# Mutating a nanobody against an Acetobacter antirepressor domain

The target, from an Acetobacter antirepressor protein C-terminal domain-containing protein: MPLSQFTRAAHANGFIFKQNGKWNAYSDKVKAGYCYVKFHPYRDRDGDERFSPQVFFTPKGITRLVKITGQH

The starting nanobody (VHH): QVQLQESGGGLVQAGGSLRLSCAASGRTSILQFMGWFRQAPGKEREFVTAIALLTDRTNYADSVKGRFTISRDNAKNTAYLQMNSLKPEDTAVYYCAGGTGVFSRKESDYDYWGQGTQVTVSS

Predicted structure:
Amino acid sequence: MPLSQFTRAAHANGFIFKQNGKWNAYSDKVKAGYCYVKFHPYRDRDGDERFSPQVFFTPKGITRLVKITGQH
Amino acid sequence: QVQLQESGGGLVQAGGSLRLSCAASGRTSILQFMGWFRQAPGKEREFVTAIALLTDRTNYADSVKGRFTISRDNAKNTAYLQMNSLKPEDTAVYYCAGGTGVFSRKESDYDYWGQGTQVTVSS
């Protein structure tokens, strides 16, 4: 499955959402073991430390999403 | 939408302890972090502490490190603030806050706010 198709399916099926140009994961999908979020530190222009989210999918999450798409 | 409700505020003597709770309700699956800000009379609201709900990463203002501990119970959609060794300068209205994006100390990164609970520390 191409990455863009996977991202669209994940968004459409309530795995991920976009906030301020960044993807984040719904907590129920993280709790279910479908994905996890890593925070990457950076400093903004005022020098304050901030943490930008990045979503990763587990093999369980990939399998679940493929099953959801394949059921059409 | 997310609703936040604080509880546990009150009057306590210096050196004492209080535990604040913040219960989140509504569309809570979008919350990524919860935290606490406080506002003393005549001062601007300031960051106290926050926790990333998915990773347990914490952030503490220097003035409360070692005395305050934030924790969470995701099954109850609740964050807790254990406040120990309280000082009169901790007297303030404490606000629970929640965010959905970048985890930070900045008030502007928090999208949801409670009504506030008064904490008063007498000498």

Residues are numbered sequentially along each chain, without an antibody scheme. The target site consisted mostly of strands, bearing aromatic Phe17, Phe39 and Phe51, polar Gln19 and Asn24, and charged Asp44, Asp48 and Arg50. It also took in loop residues such as Tyr26 and a helical stretch from Ser27 to Val30.

All structures and binding outcomes were computed, and none was measured. Each variant was made from, and compared with, the parent sequence, meaning the best design up to that point. The first parent, the starting nanobody, could not be placed confidently on the target.

## Variant 1: p.Val102Leu/p.Asp109Gly

Two CDR3 mutations enlarged Val102 and removed the charge of Asp109, neither of which had assignable contacts. The predicted effect was a decrease in binding. Placement remained uncertain, so no contact explained the loss, and the pair was dropped.

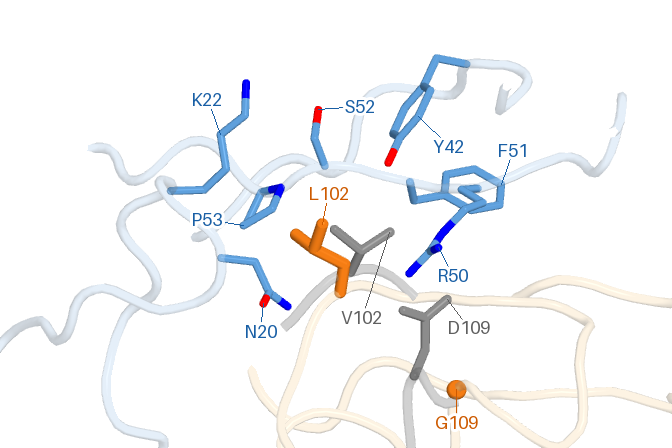
The p.Val102Leu/p.Asp109Gly mutations, with old side chains gray, new ones orange, and target residues including Lys22, Arg50 and Phe51 blue. Dashes in these pictures mark polar contacts in a single prediction; some don't hold up in repeat predictions, and the text doesn't count them.

## Variant 2: p.Ser104Tyr

Ser104 in CDR3, also without known partners, became a bulky tyrosine. Predicted affinity sank below that of the parent sequence. The model offered no dependable contacts to show why, and serine stayed.

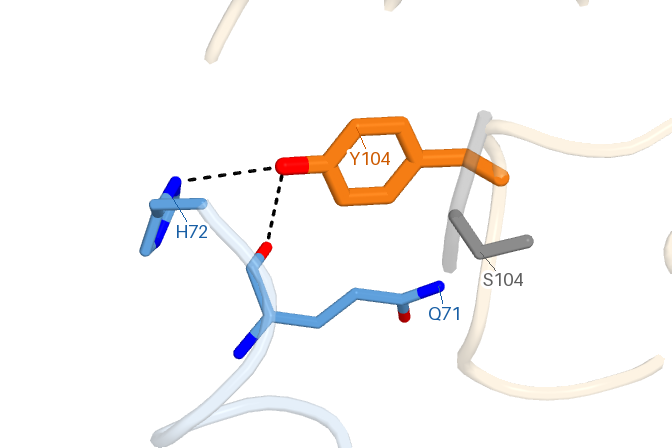
The p.Ser104Tyr mutation with target Gln71 and His72, the old binder superimposed on the new pose.

## Variant 3: p.Gln32Ile

Isoleucine replaced the polar Gln32 in CDR1, whose contacts were undefined. The computed verdict was a gain, and the mutation was carried forward. The nanobody now took a definite position, with Ile32 against target Phe17, Asn24 and Phe39. A hydrophobic side chain meeting two aromatic rings plausibly helped to anchor it.

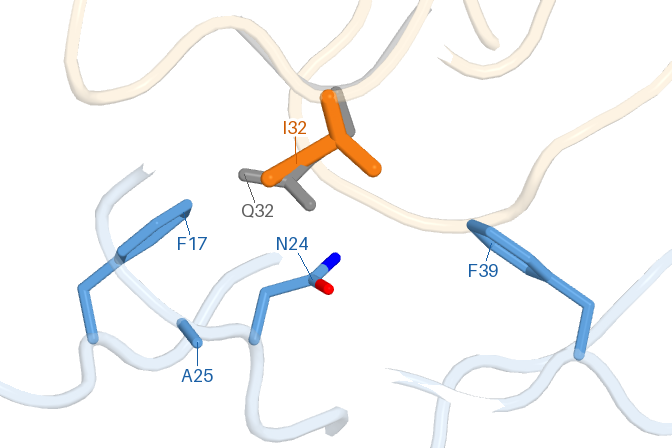
The p.Gln32Ile mutation with target Phe17, Asn24, Ala25 and Phe39.

## Variant 4: p.Ser29Phe

Phenylalanine replaced Ser29 in CDR1, which had rested on target Tyr26 and formed backbone hydrogen bonds with target Ser27. The change hurt predicted binding and was rejected. The complex lost its defined arrangement, perhaps because a rigid ring fitted poorly where the backbones met.

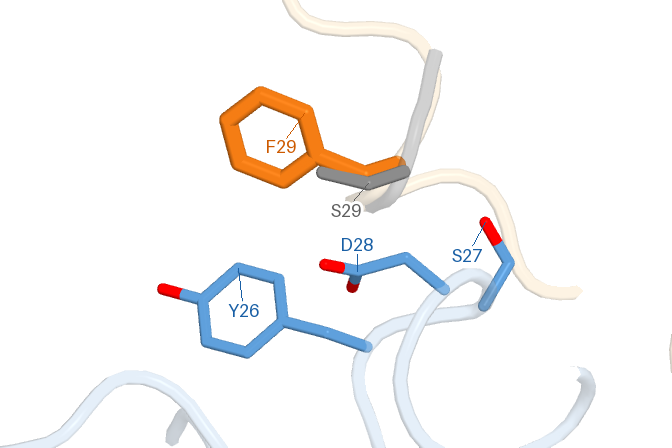
The p.Ser29Phe mutation with target Tyr26, Ser27 and Asp28.

## Variant 5: p.Leu54Glu/p.Ser104Trp

Leu54 in CDR2 had touched target Val30, and Ser104 in CDR3 had touched target Arg50. With glutamate and tryptophan in their places, modelled binding fell far short of the parent sequence, which was retained. No reliable placement emerged. A charge on a hydrophobic contact or excess bulk in CDR3 could have been responsible, but the two were not separated.

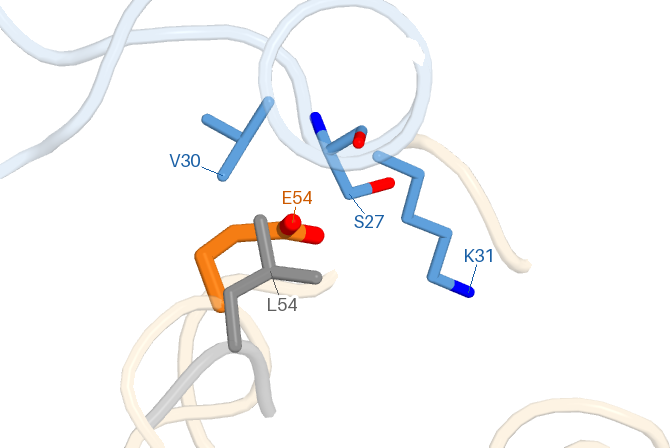
The p.Leu54Glu mutation with target Ser27, Val30 and Lys31.

## Variant 6: p.Ser29Asp

Binder Ser29, still adjoining target Tyr26 and Ser27, became aspartate. With this mutation the predicted complex was weaker, so serine remained. The new contacts were uncertain, although repulsion from nearby target Asp28 was a reasonable explanation.

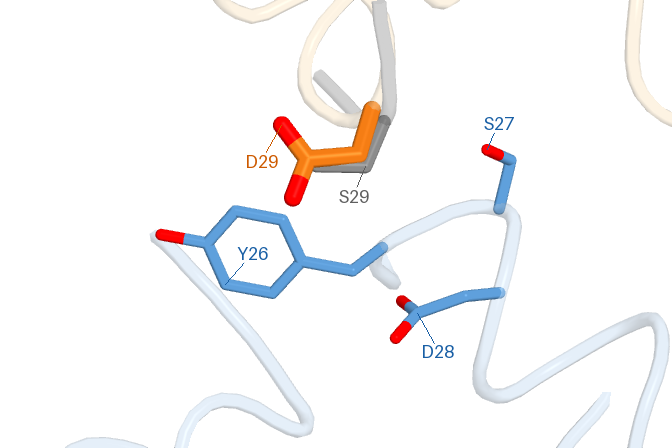
The p.Ser29Asp mutation with target Tyr26, Ser27 and Asp28.

## Variant 7: p.Thr100Ile

Thr100 in CDR3 had lain against target Phe17 and Gln19, hydrogen bonding to the latter and, through its backbone, to target Asn24. Isoleucine brought a predicted decrease in binding and was discarded. The binding geometry became unclear, possibly because a larger, nonpolar group suited this partly polar spot poorly.

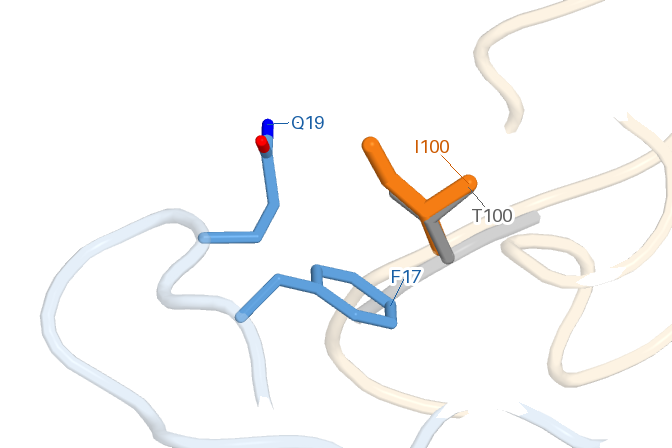
The p.Thr100Ile mutation with target Phe17 and Gln19.

## Variant 8: p.Phe103Lys

Lysine replaced Phe103 in CDR3, which had nestled against target Phe39 and Phe51 and paired its backbone with the latter's. Expected affinity dropped far below that of the parent sequence, and phenylalanine stayed. The variant had no trustworthy placement, probably because this aromatic patch accommodated a charge badly.

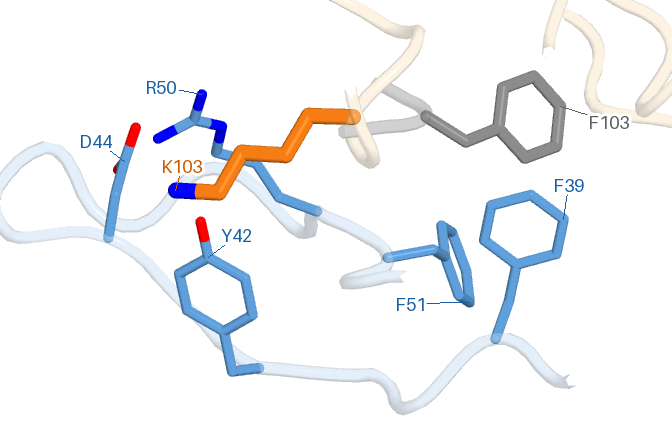
The p.Phe103Lys variant superimposed on the earlier design's pose, with target residues including Phe39, Arg50 and Phe51.

## Variant 9: p.Ser29Gly/p.Ile30Val

Two CDR1 residues were shortened: Ser29, beside target Tyr26 and Ser27, and Ile30, against target Phe17 and Tyr26. The calculation returned a loss, and neither mutation was kept. The interface was no longer well defined. Added flexibility or reduced hydrophobic contact might have contributed, but neither mutation could be blamed individually.

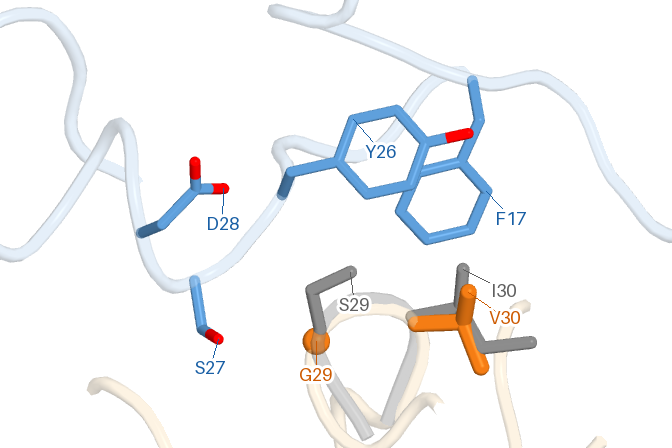
The p.Ser29Gly/p.Ile30Val mutations with target Phe17, Tyr26, Ser27 and Asp28.

## Variant 10: p.Thr100Gly

This mutation removed the side chain through which binder Thr100 had met target Phe17 and Gln19. It helped predicted binding and entered the parent sequence. Gly100 kept the backbone hydrogen bond to target Asn24, although binder Gly101 lost its own. Meanwhile, binder Asp111 gained hydrogen bonds to target Gln19 and Asn20. Glycine may have given CDR3 room to settle, trading local packing for polar contacts elsewhere.

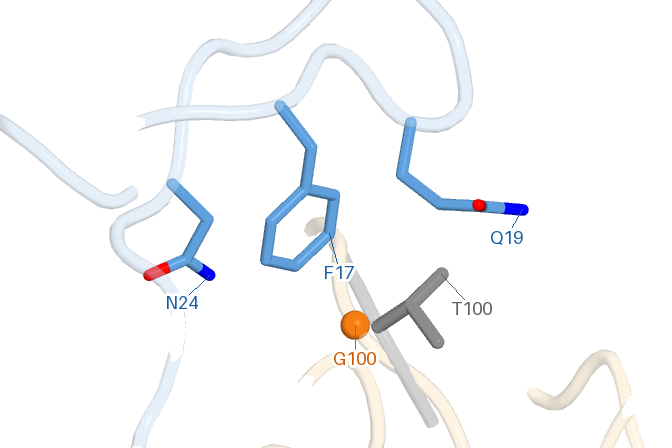
The p.Thr100Gly mutation with target Phe17, Gln19 and Asn24.

## Variant 11: p.Phe103Met

Methionine replaced binder Phe103, whose ring had spanned target Phe39 and Phe51. The variant underperformed the parent sequence in predicted binding and was set aside. Met103 preserved the packing and backbone bond with target Phe51 but lost target Phe39, while binder Lys106 came near the likewise positive target Arg50. Either change could have been costly.

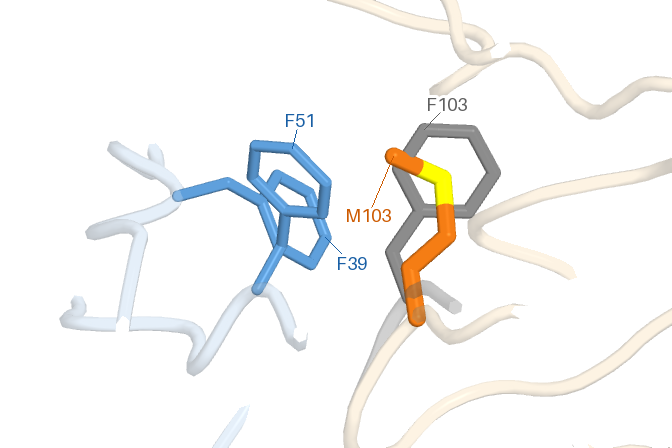
The p.Phe103Met mutation with target Phe39 and Phe51.

## Variant 12: p.Gly101Asp

Gly101 in CDR3 had only grazed target Gln19, Asn24, Phe39 and Pro53. When aspartate was introduced, the modelled complex was much weaker, and glycine was retained. The nanobody could no longer be positioned reliably, suggesting that the loop needed a very small or flexible residue here.

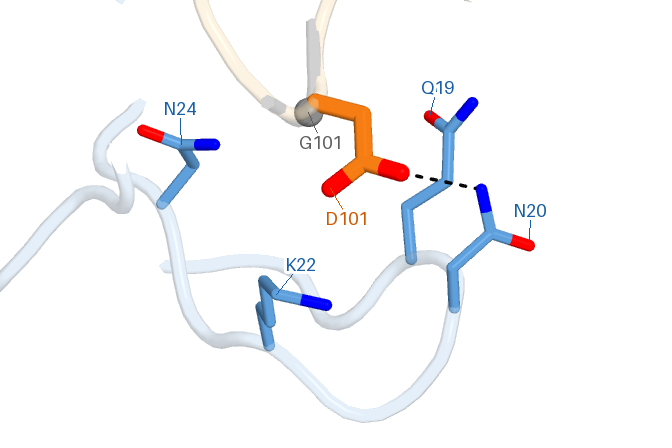
The p.Gly101Asp mutation with target Gln19, Asn20, Lys22 and Asn24.

## Variant 13: p.Lys106Glu

Lys106 in CDR3 had formed salt bridges with target Asp44, Asp46 and Asp48. Reversing its charge decreased computed binding, so lysine stayed. Glu106 lay close to target Asp44 and Asp48, presumably turning attraction into repulsion.

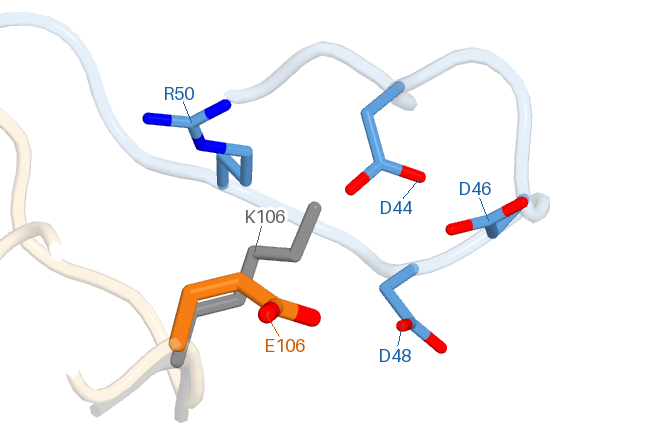
The p.Lys106Glu mutation with target Asp44, Asp46, Asp48 and Arg50.

## Variant 14: p.Gly100Arg

Arginine replaced binder Gly100, whose backbone had bonded to target Asn24. Predicted affinity fell below that of the parent sequence, and the mutation was dropped. Arg100 kept that bond, contacted target Phe17 and hydrogen bonded to target Gln19, while binder Val102 reached target Tyr42. However, binder Asp111 lost its bond to target Asn20. The loop arrangement allowed by glycine apparently mattered more than extra packing.

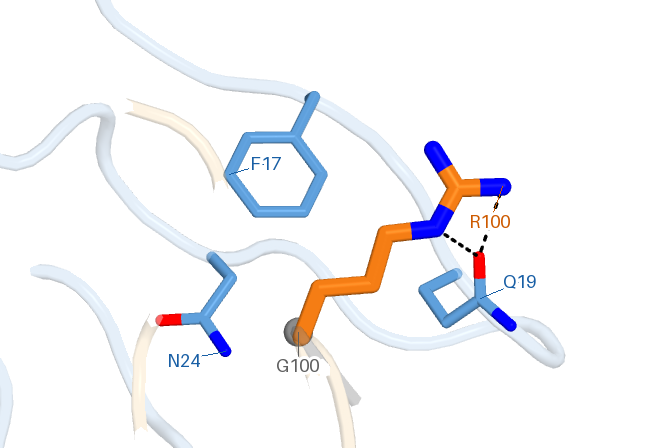
The p.Gly100Arg mutation with target Phe17, Gln19 and Asn24.

## Variant 15: p.Ser29Arg

Binder Ser29, resting on target Tyr26 and backbone bonded to target Ser27, became arginine. The prediction was a gain, and this variant became the parent sequence. Arg29 preserved both contacts, adding a salt bridge to target Asp28 and a hydrogen bond to the backbone of target Gly14. These additions seemingly outweighed its proximity to the positive target Lys29.

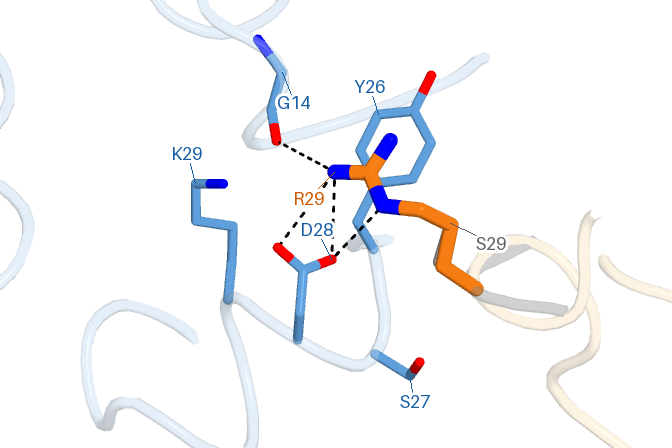
The p.Ser29Arg mutation with target Gly14, Tyr26, Ser27, Asp28 and Lys29.

## Variant 16: p.Ile32Gln

Binder Ile32, seated against target Phe17, Asn24 and Phe39, was returned to glutamine. The reversion helped modelled binding and was kept. Gln32 touched target Asn24 and hydrogen bonded to the backbone of target Ala25, while binder Ala52 and Thr55 now met target Phe39. Binder Gly100 switched its backbone bond from target Asn24 to Asn20, and binder Arg29 lost its bond to target Gly14.

The preference seen in variant 3 had thus reversed. With Arg29 and Gly100 present, the binder may no longer have needed a hydrophobic anchor here, leaving a hydrogen bond more valuable.

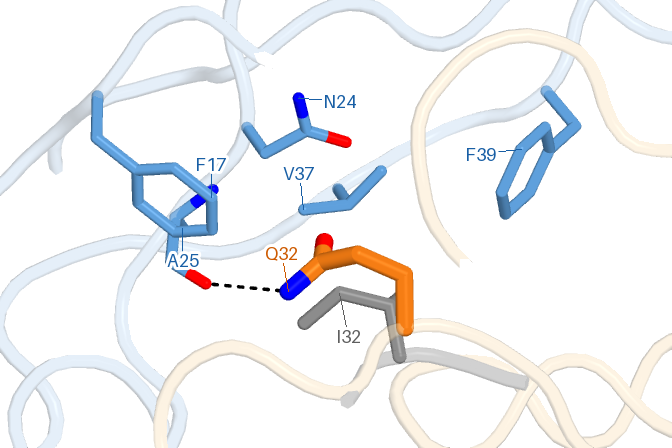
The p.Ile32Gln mutation with target Phe17, Asn24, Ala25, Val37 and Phe39.

## Variant 17: p.Arg29Lys

Lysine replaced binder Arg29, which had engaged target Tyr26, Ser27 and Asp28. Predicted binding trailed that of the parent sequence, so arginine remained. Lysine kept the backbone bond and salt bridge but leaned on target Asp28 instead of Tyr26. Charge alone appeared insufficient, and arginine may have fitted better against the aromatic ring.

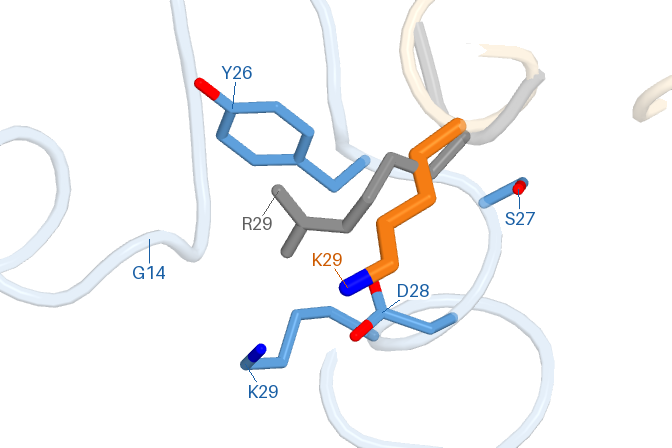
The binder's p.Arg29Lys mutation with target Gly14, Tyr26, Ser27, Asp28 and Lys29.

## Variant 18: p.Arg57Leu/p.Phe103Met

Arg57 in CDR2 had touched target Phe51, and Phe103 in CDR3 had touched target Phe39 and Phe51. When leucine and methionine were introduced together, the predicted complex was tighter, and both were kept. Leu57 contacted both target rings, while Met103 retained the packing and backbone bond with target Phe51. Binder Asn59 also reached target Phe51, and binder Val102 reached target Ser52.

Leucine may have supplied the contact with target Phe39 that methionine gave up in variant 11. It was never tried alone, however, and the parent sequence had since changed, so the credit belonged to the pair.

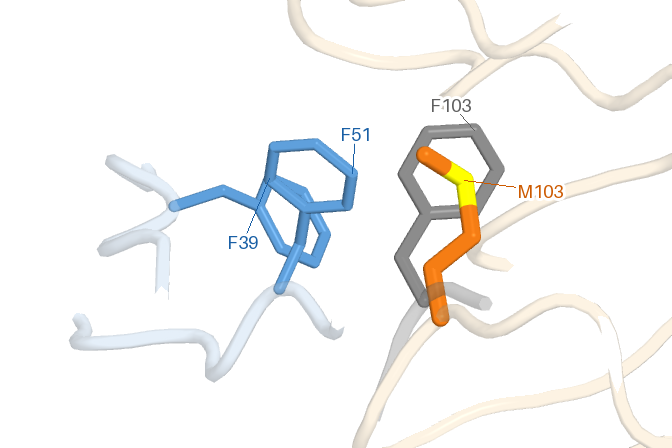
The p.Phe103Met mutation with target Phe39 and Phe51.

## The resulting design

Variant 18 was the best overall, with predicted binding far better than at the start. Its net mutations were p.Ser29Arg/p.Arg57Leu/p.Thr100Gly/p.Phe103Met, and its interface was modelled with confidence.

The final sequence: QVQLQESGGGLVQAGGSLRLSCAASGRTRILQFMGWFRQAPGKEREFVTAIALLTDLTNYADSVKGRFTISRDNAKNTAYLQMNSLKPEDTAVYYCAGGGGVMSRKESDYDYWGQGTQVTVSS

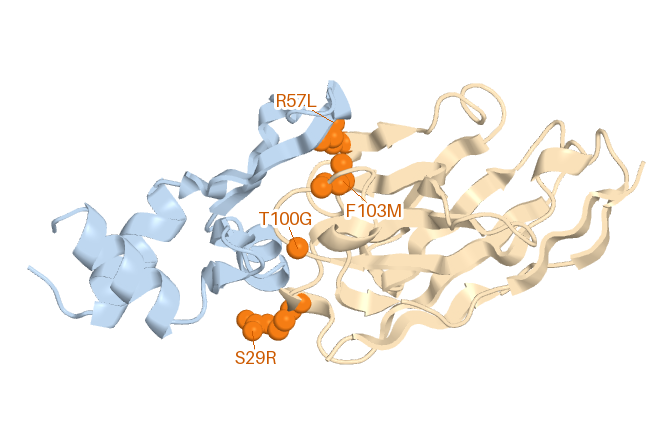
The whole final complex, with the target pale blue, the binder pale orange and side chains that differ from the start as orange spheres.

## What the target wanted from a binder

In CDR1, the predictions favored arginine at position 29, which combined packing on target Tyr26 with a salt bridge to target Asp28. Binder Ile30 covered target Phe17 and Tyr26. The choice at binder position 32 depended on context, with glutamine preferred once Arg29 and Gly100 were present.

The models also favored hydrophobic cover for target Phe39 and Phe51, supplied by binder Phe103 or, better, by Leu57 and Met103 together, with backbone pairing to target Phe51 preserved. Binder Leu54 covered target Val30.

In CDR3, the predictions favored glycines at positions 100 and 101 and a positive Lys106 facing the target's aspartates. Binder Asp109 paired with target Arg50, and binder Asp111 with target Gln19 and Asn20, although neither was tested alone.

The predictions argued against larger residues at binder positions 100 and 101, a negative charge at 29 or 106, phenylalanine at 29, and lysine on the aromatic patch at 103. More tentatively, they also disfavored large rings at 104.